Designing a minibinder for the PRD domain of CsiE

The target is the PRD domain of CsiE, a stationary phase-inducible protein from Escherichia coli.

Target sequence: QRDRQLRQSIKRLVNHFRELGNVRFYDEQGLCDQLYTHLAQALNRSLFAIGIDNTLPEEFARLYPRLVRTTRAALAGFESEYGVHLSDEESGLVAVIFGAWLMQENDL

The starting binder, 80 residues long: SYRRLQRDLYRAFERDPEEALRRAIEAAERIDPRFARVLRRYLEEARGDPGRRANLFEFASQLAPSRNPSEFSRALRRFQ

The site on the target is largely helical. It has a hydrophobic surface that includes Leu56, Phe60, Leu63, Leu93, Val96 and Ala100, along with polar residues such as Gln34, Glu59, Arg66 and Glu89. All structures and changes in binding described here are predicted, not measured. Each trial edits the template, meaning the best binder so far, and edits carry forward only when they produce a new template.

Now, when it comes to Arg67Ile + Arg78Leu, predicted binding gets worse. Binder position 67 leaves target Tyr26 for Ala100, while position 78 only grazes the target with either side chain. Both edits swap a charged loop residue for a hydrophobic one, and their effects cannot be separated.

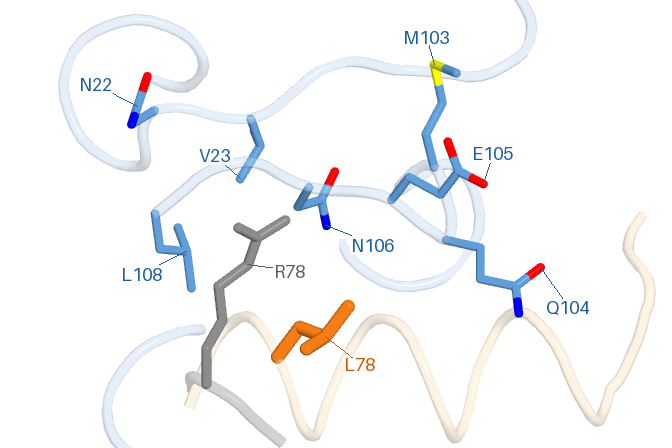
Arg78Leu near target Gln104, Glu105 and Asn106, with the old side chain gray, the new one orange and target residues blue. Throughout, dashed lines are the polar contacts of just the one model drawn; only those that persist from model to model count as bonds in the text.

Relative to the template, Tyr2Phe weakens the predicted association. In the binder's first helix, tyrosine rests against target Asp33 and Gln34, whereas phenylalanine meets Gln34 and Trp101. The hydroxyl may suit this partly polar patch better than a bare ring does.

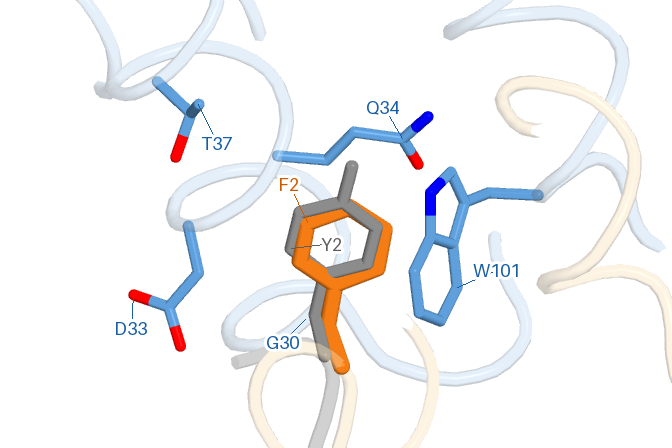
Tyr2Phe beside target Asp33, Gln34 and Trp101.

Introduce Gln80Pro and what you get is no real shift in predicted binding. The binder's last residue gives up its contact with target Tyr64 and makes a backbone hydrogen bond to Arg66, plausibly an even exchange.

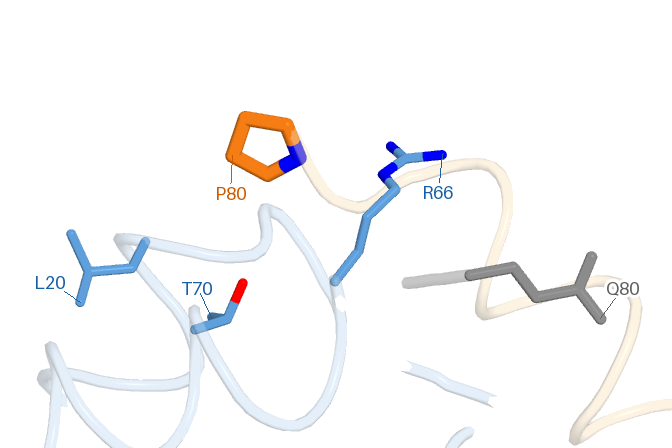
Gln80Pro near target Leu20, Arg66 and Thr70, with the old binder laid onto the new pose.

When it comes to Phe59Tyr, predicted binding stays about where it was. This ring in the binder's fourth helix keeps target Leu56, Leu93 and Val96 but loses Pro57 and Phe60. New hydrogen bonds to the target backbone at Glu89 and Leu93 may only repay the lost packing and the cost of taking a hydroxyl out of water.

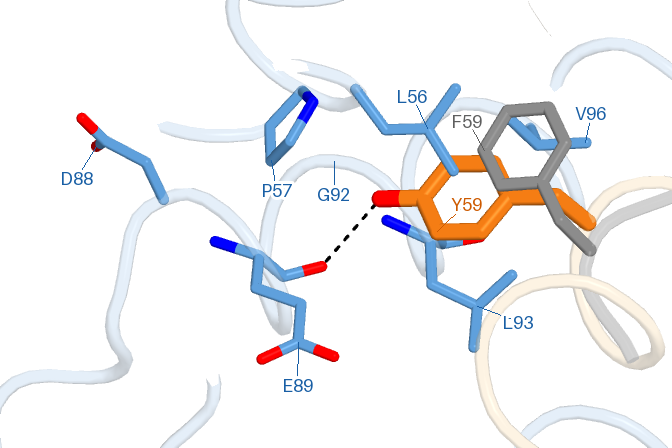
Phe59Tyr among target Leu56, Glu89, Leu93 and Val96.

Compared with the template, Tyr2Leu + Phe79Ala greatly weakens the predicted association. Binder Tyr2 lay against target Asp33 and Gln34, and Phe79, in the tail, against a patch including target Phe17, Val23 and Leu67. With both rings gone, the binder cannot be placed reliably, so there are no new contacts to show which edit matters.

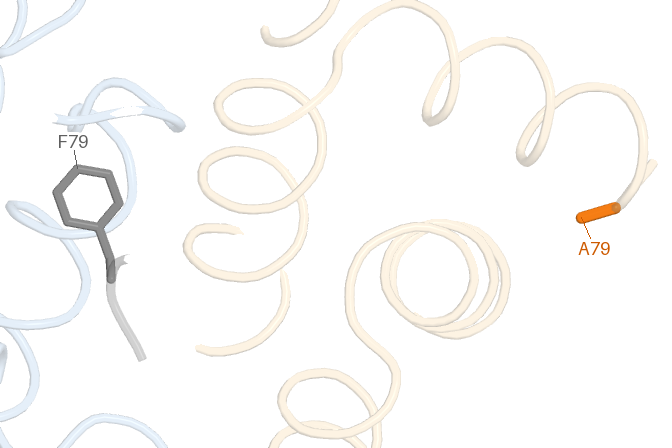
Phe79Ala, with the old binder laid onto the new pose and no target residue close enough to draw.

Introduce Phe79Ile and you get essentially unchanged predicted binding. The smaller side chain retains target Val23 and Arg66 but gives up the rest of the phenylalanine's patch. That suggests the ring's broad packing is worth less than it looks.

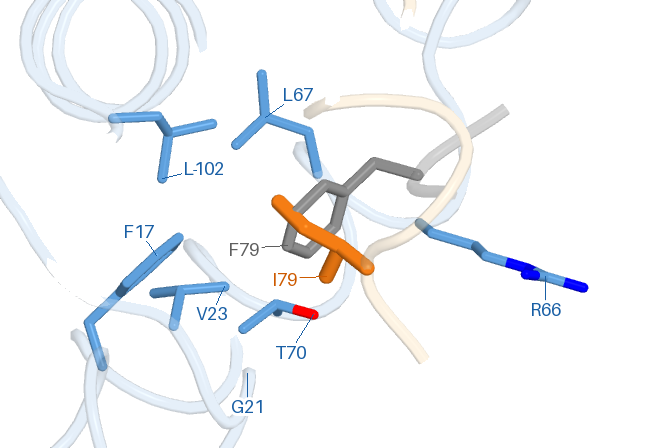
Phe79Ile near target Phe17, Val23 and Arg66, with the old binder overlaid on the new pose.

Now, with Tyr42His, predicted binding gets better. In the binder's third helix, tyrosine leaned on target Leu56. Histidine keeps that contact, adds Thr55 and hydrogen bonds to Glu59. A compact polar ring probably suits this boundary between hydrophobic and acidic surface. This design becomes the template.

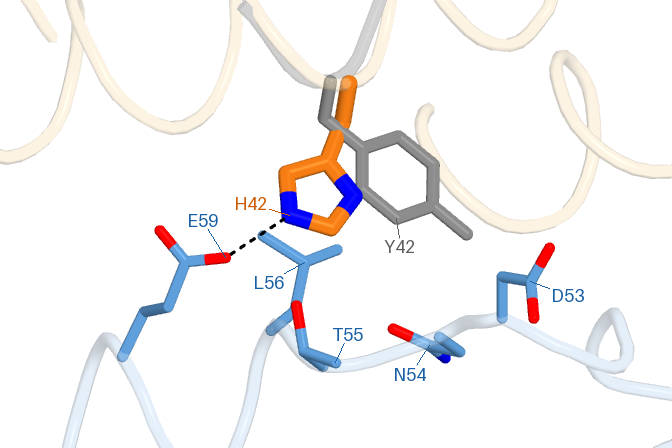
Tyr42His beside target Thr55, Leu56 and Glu59.

Relative to the new template, Phe35Asn sharply weakens the predicted association. Phenylalanine, also in the binder's third helix, covers target Phe60 and Leu63, while asparagine reaches only Phe60. A short polar amide is likely a poor partner for these hydrophobic side chains.

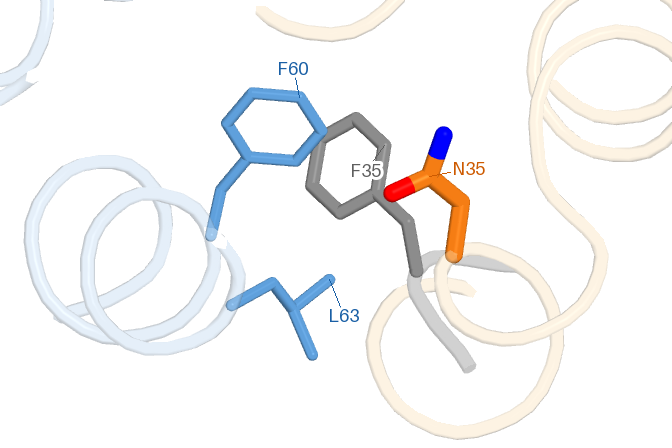
Phe35Asn against target Phe60 and Leu63.

Introduce Phe79Glu and what you get is an improvement in predicted binding. The binder's tail loses its packing around target Phe17, Val23 and Leu67, and the glutamate merely brushes Arg66 and Arg69. Attraction to those positive charges may help, though such light contacts do not fully explain the gain. Glu79 joins His42 in the template.

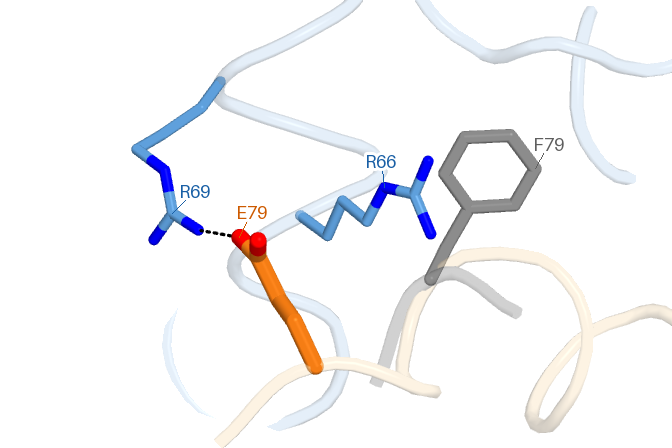
Phe79Glu near target Arg66 and Arg69, with the old binder laid onto the new pose.

When it comes to Arg67Asn + Phe72Val, predicted binding gets much worse. Phe72, in the binder's fifth helix, contacted target Phe60, Tyr64, Leu67, Gly99 and Ala100. Valine finds no lasting partner, and the binder shifts. Binder position 67 still meets target Tyr26, now through a backbone hydrogen bond. The lost ring is a plausible cause, but neither edit is tested alone.

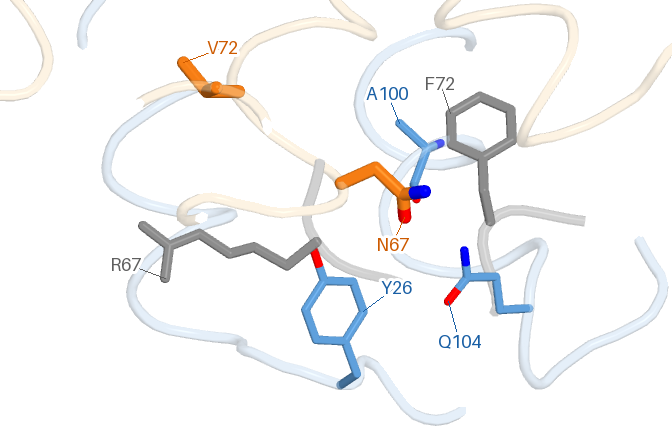
Phe72Val + Arg67Asn with target Tyr26, Ala100 and Gln104, the old binder overlaid on the new pose.

Against the template, Phe59Met weakens the predicted association. Methionine still reaches target Leu56, Leu93 and Val96, but not Phe60 or Gly92. Hydrophobicity alone seems insufficient here, perhaps because a flexible chain fills the space less well than a flat ring.

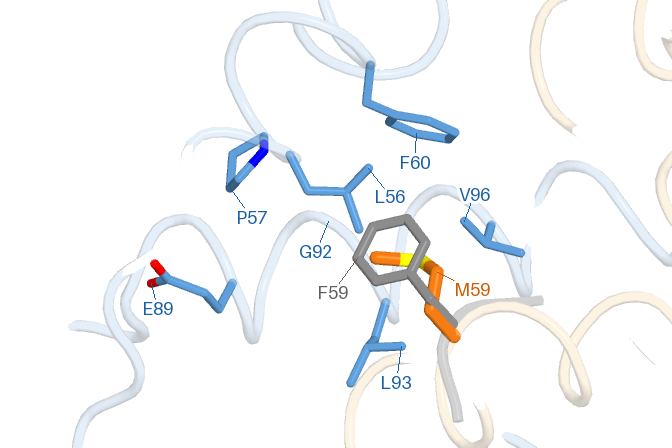
Phe59Met among target Leu56, Phe60, Leu93 and Val96.

Introduce Glu58Leu + Phe59Trp and you get a large improvement in predicted binding. Binder Leu58 touches target Leu93 as the glutamate did, now with a nonpolar side chain. Tryptophan keeps all the phenylalanine's partners and extends to target Pro57 and Glu89, hydrogen bonding to the latter. Its indole offers both a broad face and an NH donor, which appears to suit a hydrophobic pocket with an acidic rim. Both edits enter the template.

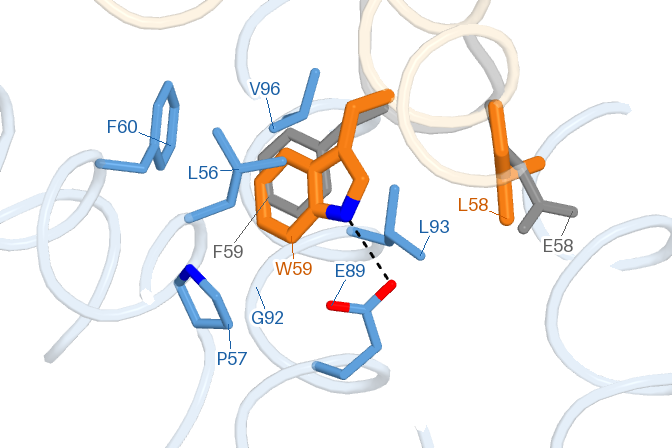
Glu58Leu + Phe59Trp with target Leu56, Pro57, Glu89 and Leu93.

Now, when it comes to Leu39Asn + Arg67Phe, predicted binding gets far worse. Binder Leu39 only skimmed target Leu56, and binder Arg67 lay against target Tyr26. The edited binder has no dependable placement, so contacts cannot explain the result. Asparagine might unsettle the third helix, but either edit could be responsible.

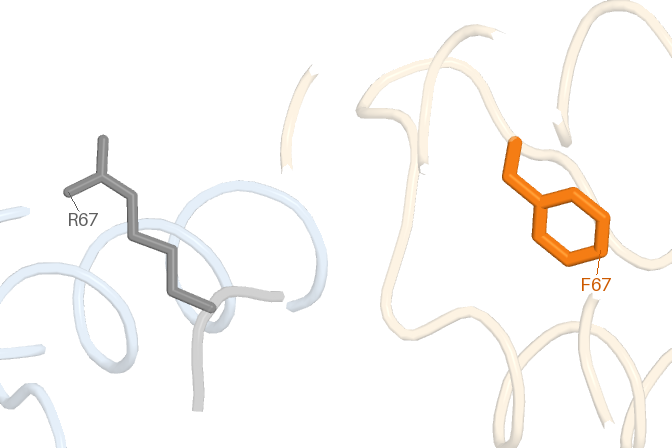
Arg67Phe, with the old binder laid onto the new pose and no target residue near enough to show.

Relative to the template, Phe35Leu + Gln62Thr greatly weakens the predicted association. Leucine keeps target Leu63 but loses Leu56 and Phe60. Threonine, in the binder's fourth helix, stays against target Val96 and Ile97 but lacks the glutamine's hydrogen bonds to Gln34. Both replacements have less reach, and both losses may contribute.

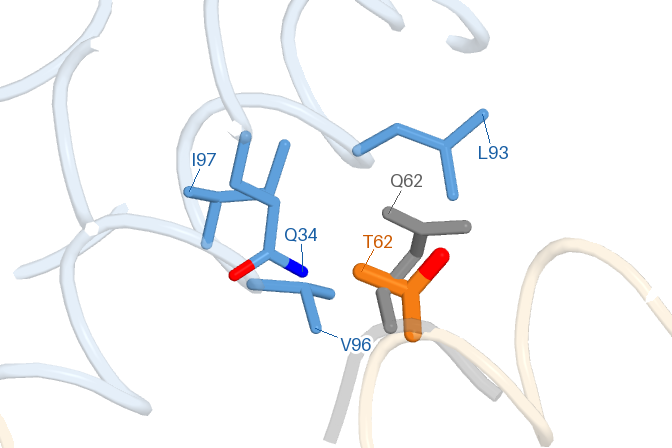
Gln62Thr near target Gln34, Val96 and Ile97.

Introduce Trp59Phe and what you get is a steep decline in predicted binding. The smaller ring loses target Pro57 and Phe60, along with the hydrogen bond to Glu89. Because binder Leu58 remains, this reversal isolates the tryptophan as a major contributor, while the leucine's own value stays uncertain.

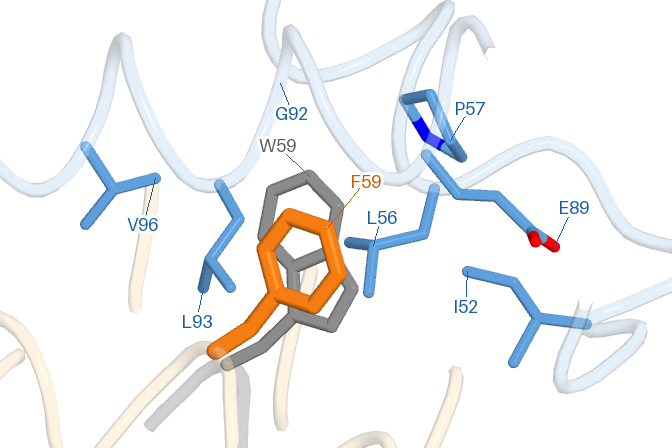
Trp59Phe among target Leu56, Pro57, Glu89 and Val96.

As for Gln80Asp, predicted binding stays about where it was. Neither side chain holds a steady contact with the target, consistent with a loose chain end that tolerates an added charge.

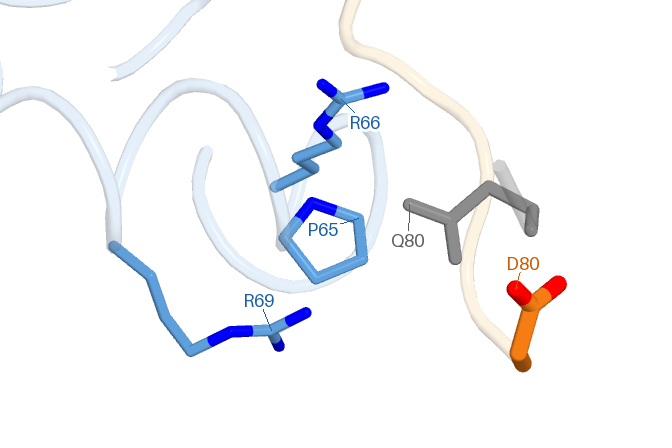
Gln80Asp with target Pro65, Arg66 and Arg69.

Compared with the template, Glu71Phe + Gln80Ile slightly weakens the predicted association. In the binder's fifth helix, position 71 keeps target Leu102 but trades Met103 and Gln104 for Gly99 and Ala100. Binder position 80 remains unengaged. The added hydrophobic bulk seems to rearrange contacts without improving the fit.

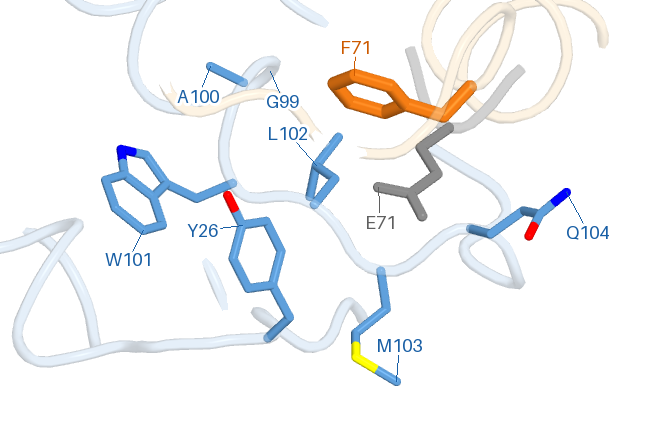
Glu71Phe near target Gly99, Ala100, Leu102 and Gln104.

Introduce Asp32Tyr and you get no appreciable shift in predicted binding. This binder loop residue loses its hydrogen bond to target Tyr64, but gains packing against Phe60, Val96 and Gly99 and bonds to the backbone of Val96 and Ala100. Meanwhile the binder moves, and its Tyr2 leaves target Asp33 and Trp101. Local gains may be offset by losses elsewhere.

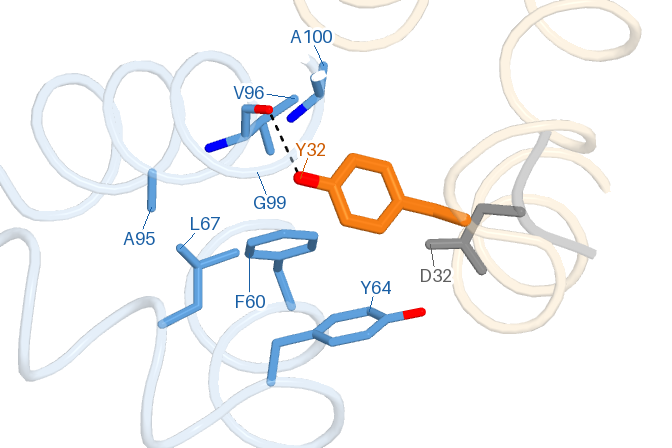
Asp32Tyr among target Phe60, Tyr64, Val96 and Ala100.

Now, when it comes to Pro65Tyr + Phe72Met, predicted binding gets worse. Pro65, in a binder loop, rested on target Trp101 and made a backbone hydrogen bond to Tyr26, while binder Phe72 occupied the patch around target Phe60 and Ala100. Neither replacement keeps a stable contact, and the binder repositions. Losing proline's rigidity, the aromatic packing or both could account for this.

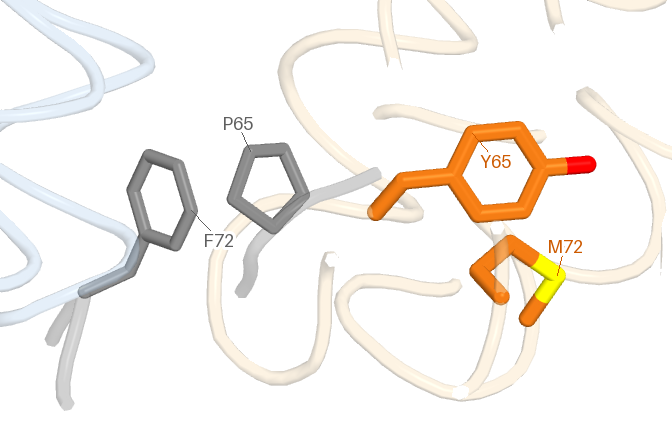
Pro65Tyr + Phe72Met, with the old binder overlaid on the new pose and no target residue close enough to draw.

The best design overall carries Tyr42His + Glu58Leu + Phe59Trp + Phe79Glu. It is predicted to bind far better than the starting binder, and its interface is modelled with confidence.

Final sequence: SYRRLQRDLYRAFERDPEEALRRAIEAAERIDPRFARVLRRHLEEARGDPGRRANLFLWASQLAPSRNPSEFSRALRREQ

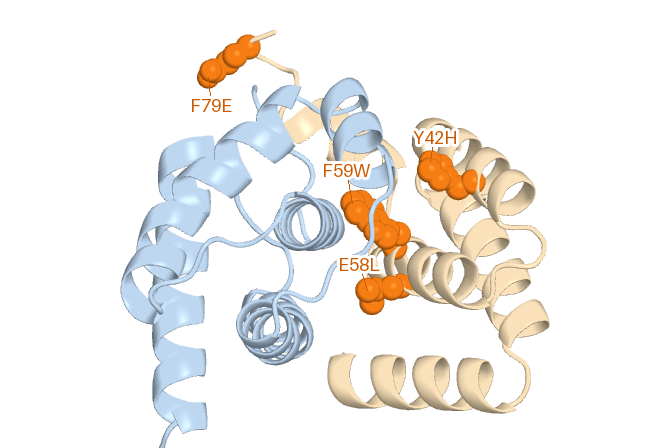
The whole final complex, with the target pale blue, the binder pale orange and the side chains that differ from the start as orange spheres.

The predictions favor, most clearly, tryptophan at binder position 59, spanning target Leu56, Phe60, Leu93 and Val96 and hydrogen bonding to Glu89. Phenylalanine does much less well, tyrosine is about equal to phenylalanine, and methionine falls below it. They also favor keeping binder Phe35 against target Phe60 and Leu63. Binder Phe72, on the neighboring hydrophobic surface, and Gln62, bonded to target Gln34, look worth preserving too, although that evidence comes only from paired edits.

Around this core, the predictions favor side chains with polar groups: binder His42 beside target Glu59, binder Tyr2 beside target Asp33 and Gln34, and binder Glu79, which forms a salt bridge with target Arg66 in the final model. Binder position 80 tolerates varied residues, and position 32 accepts aspartate or tyrosine. Replacing binder Arg67 calls for caution, since every pair that includes it fares worse, though none isolates it. The main things to avoid are shrinking the core aromatic rings and assuming that more hydrophobic contact at the edges will improve predicted binding.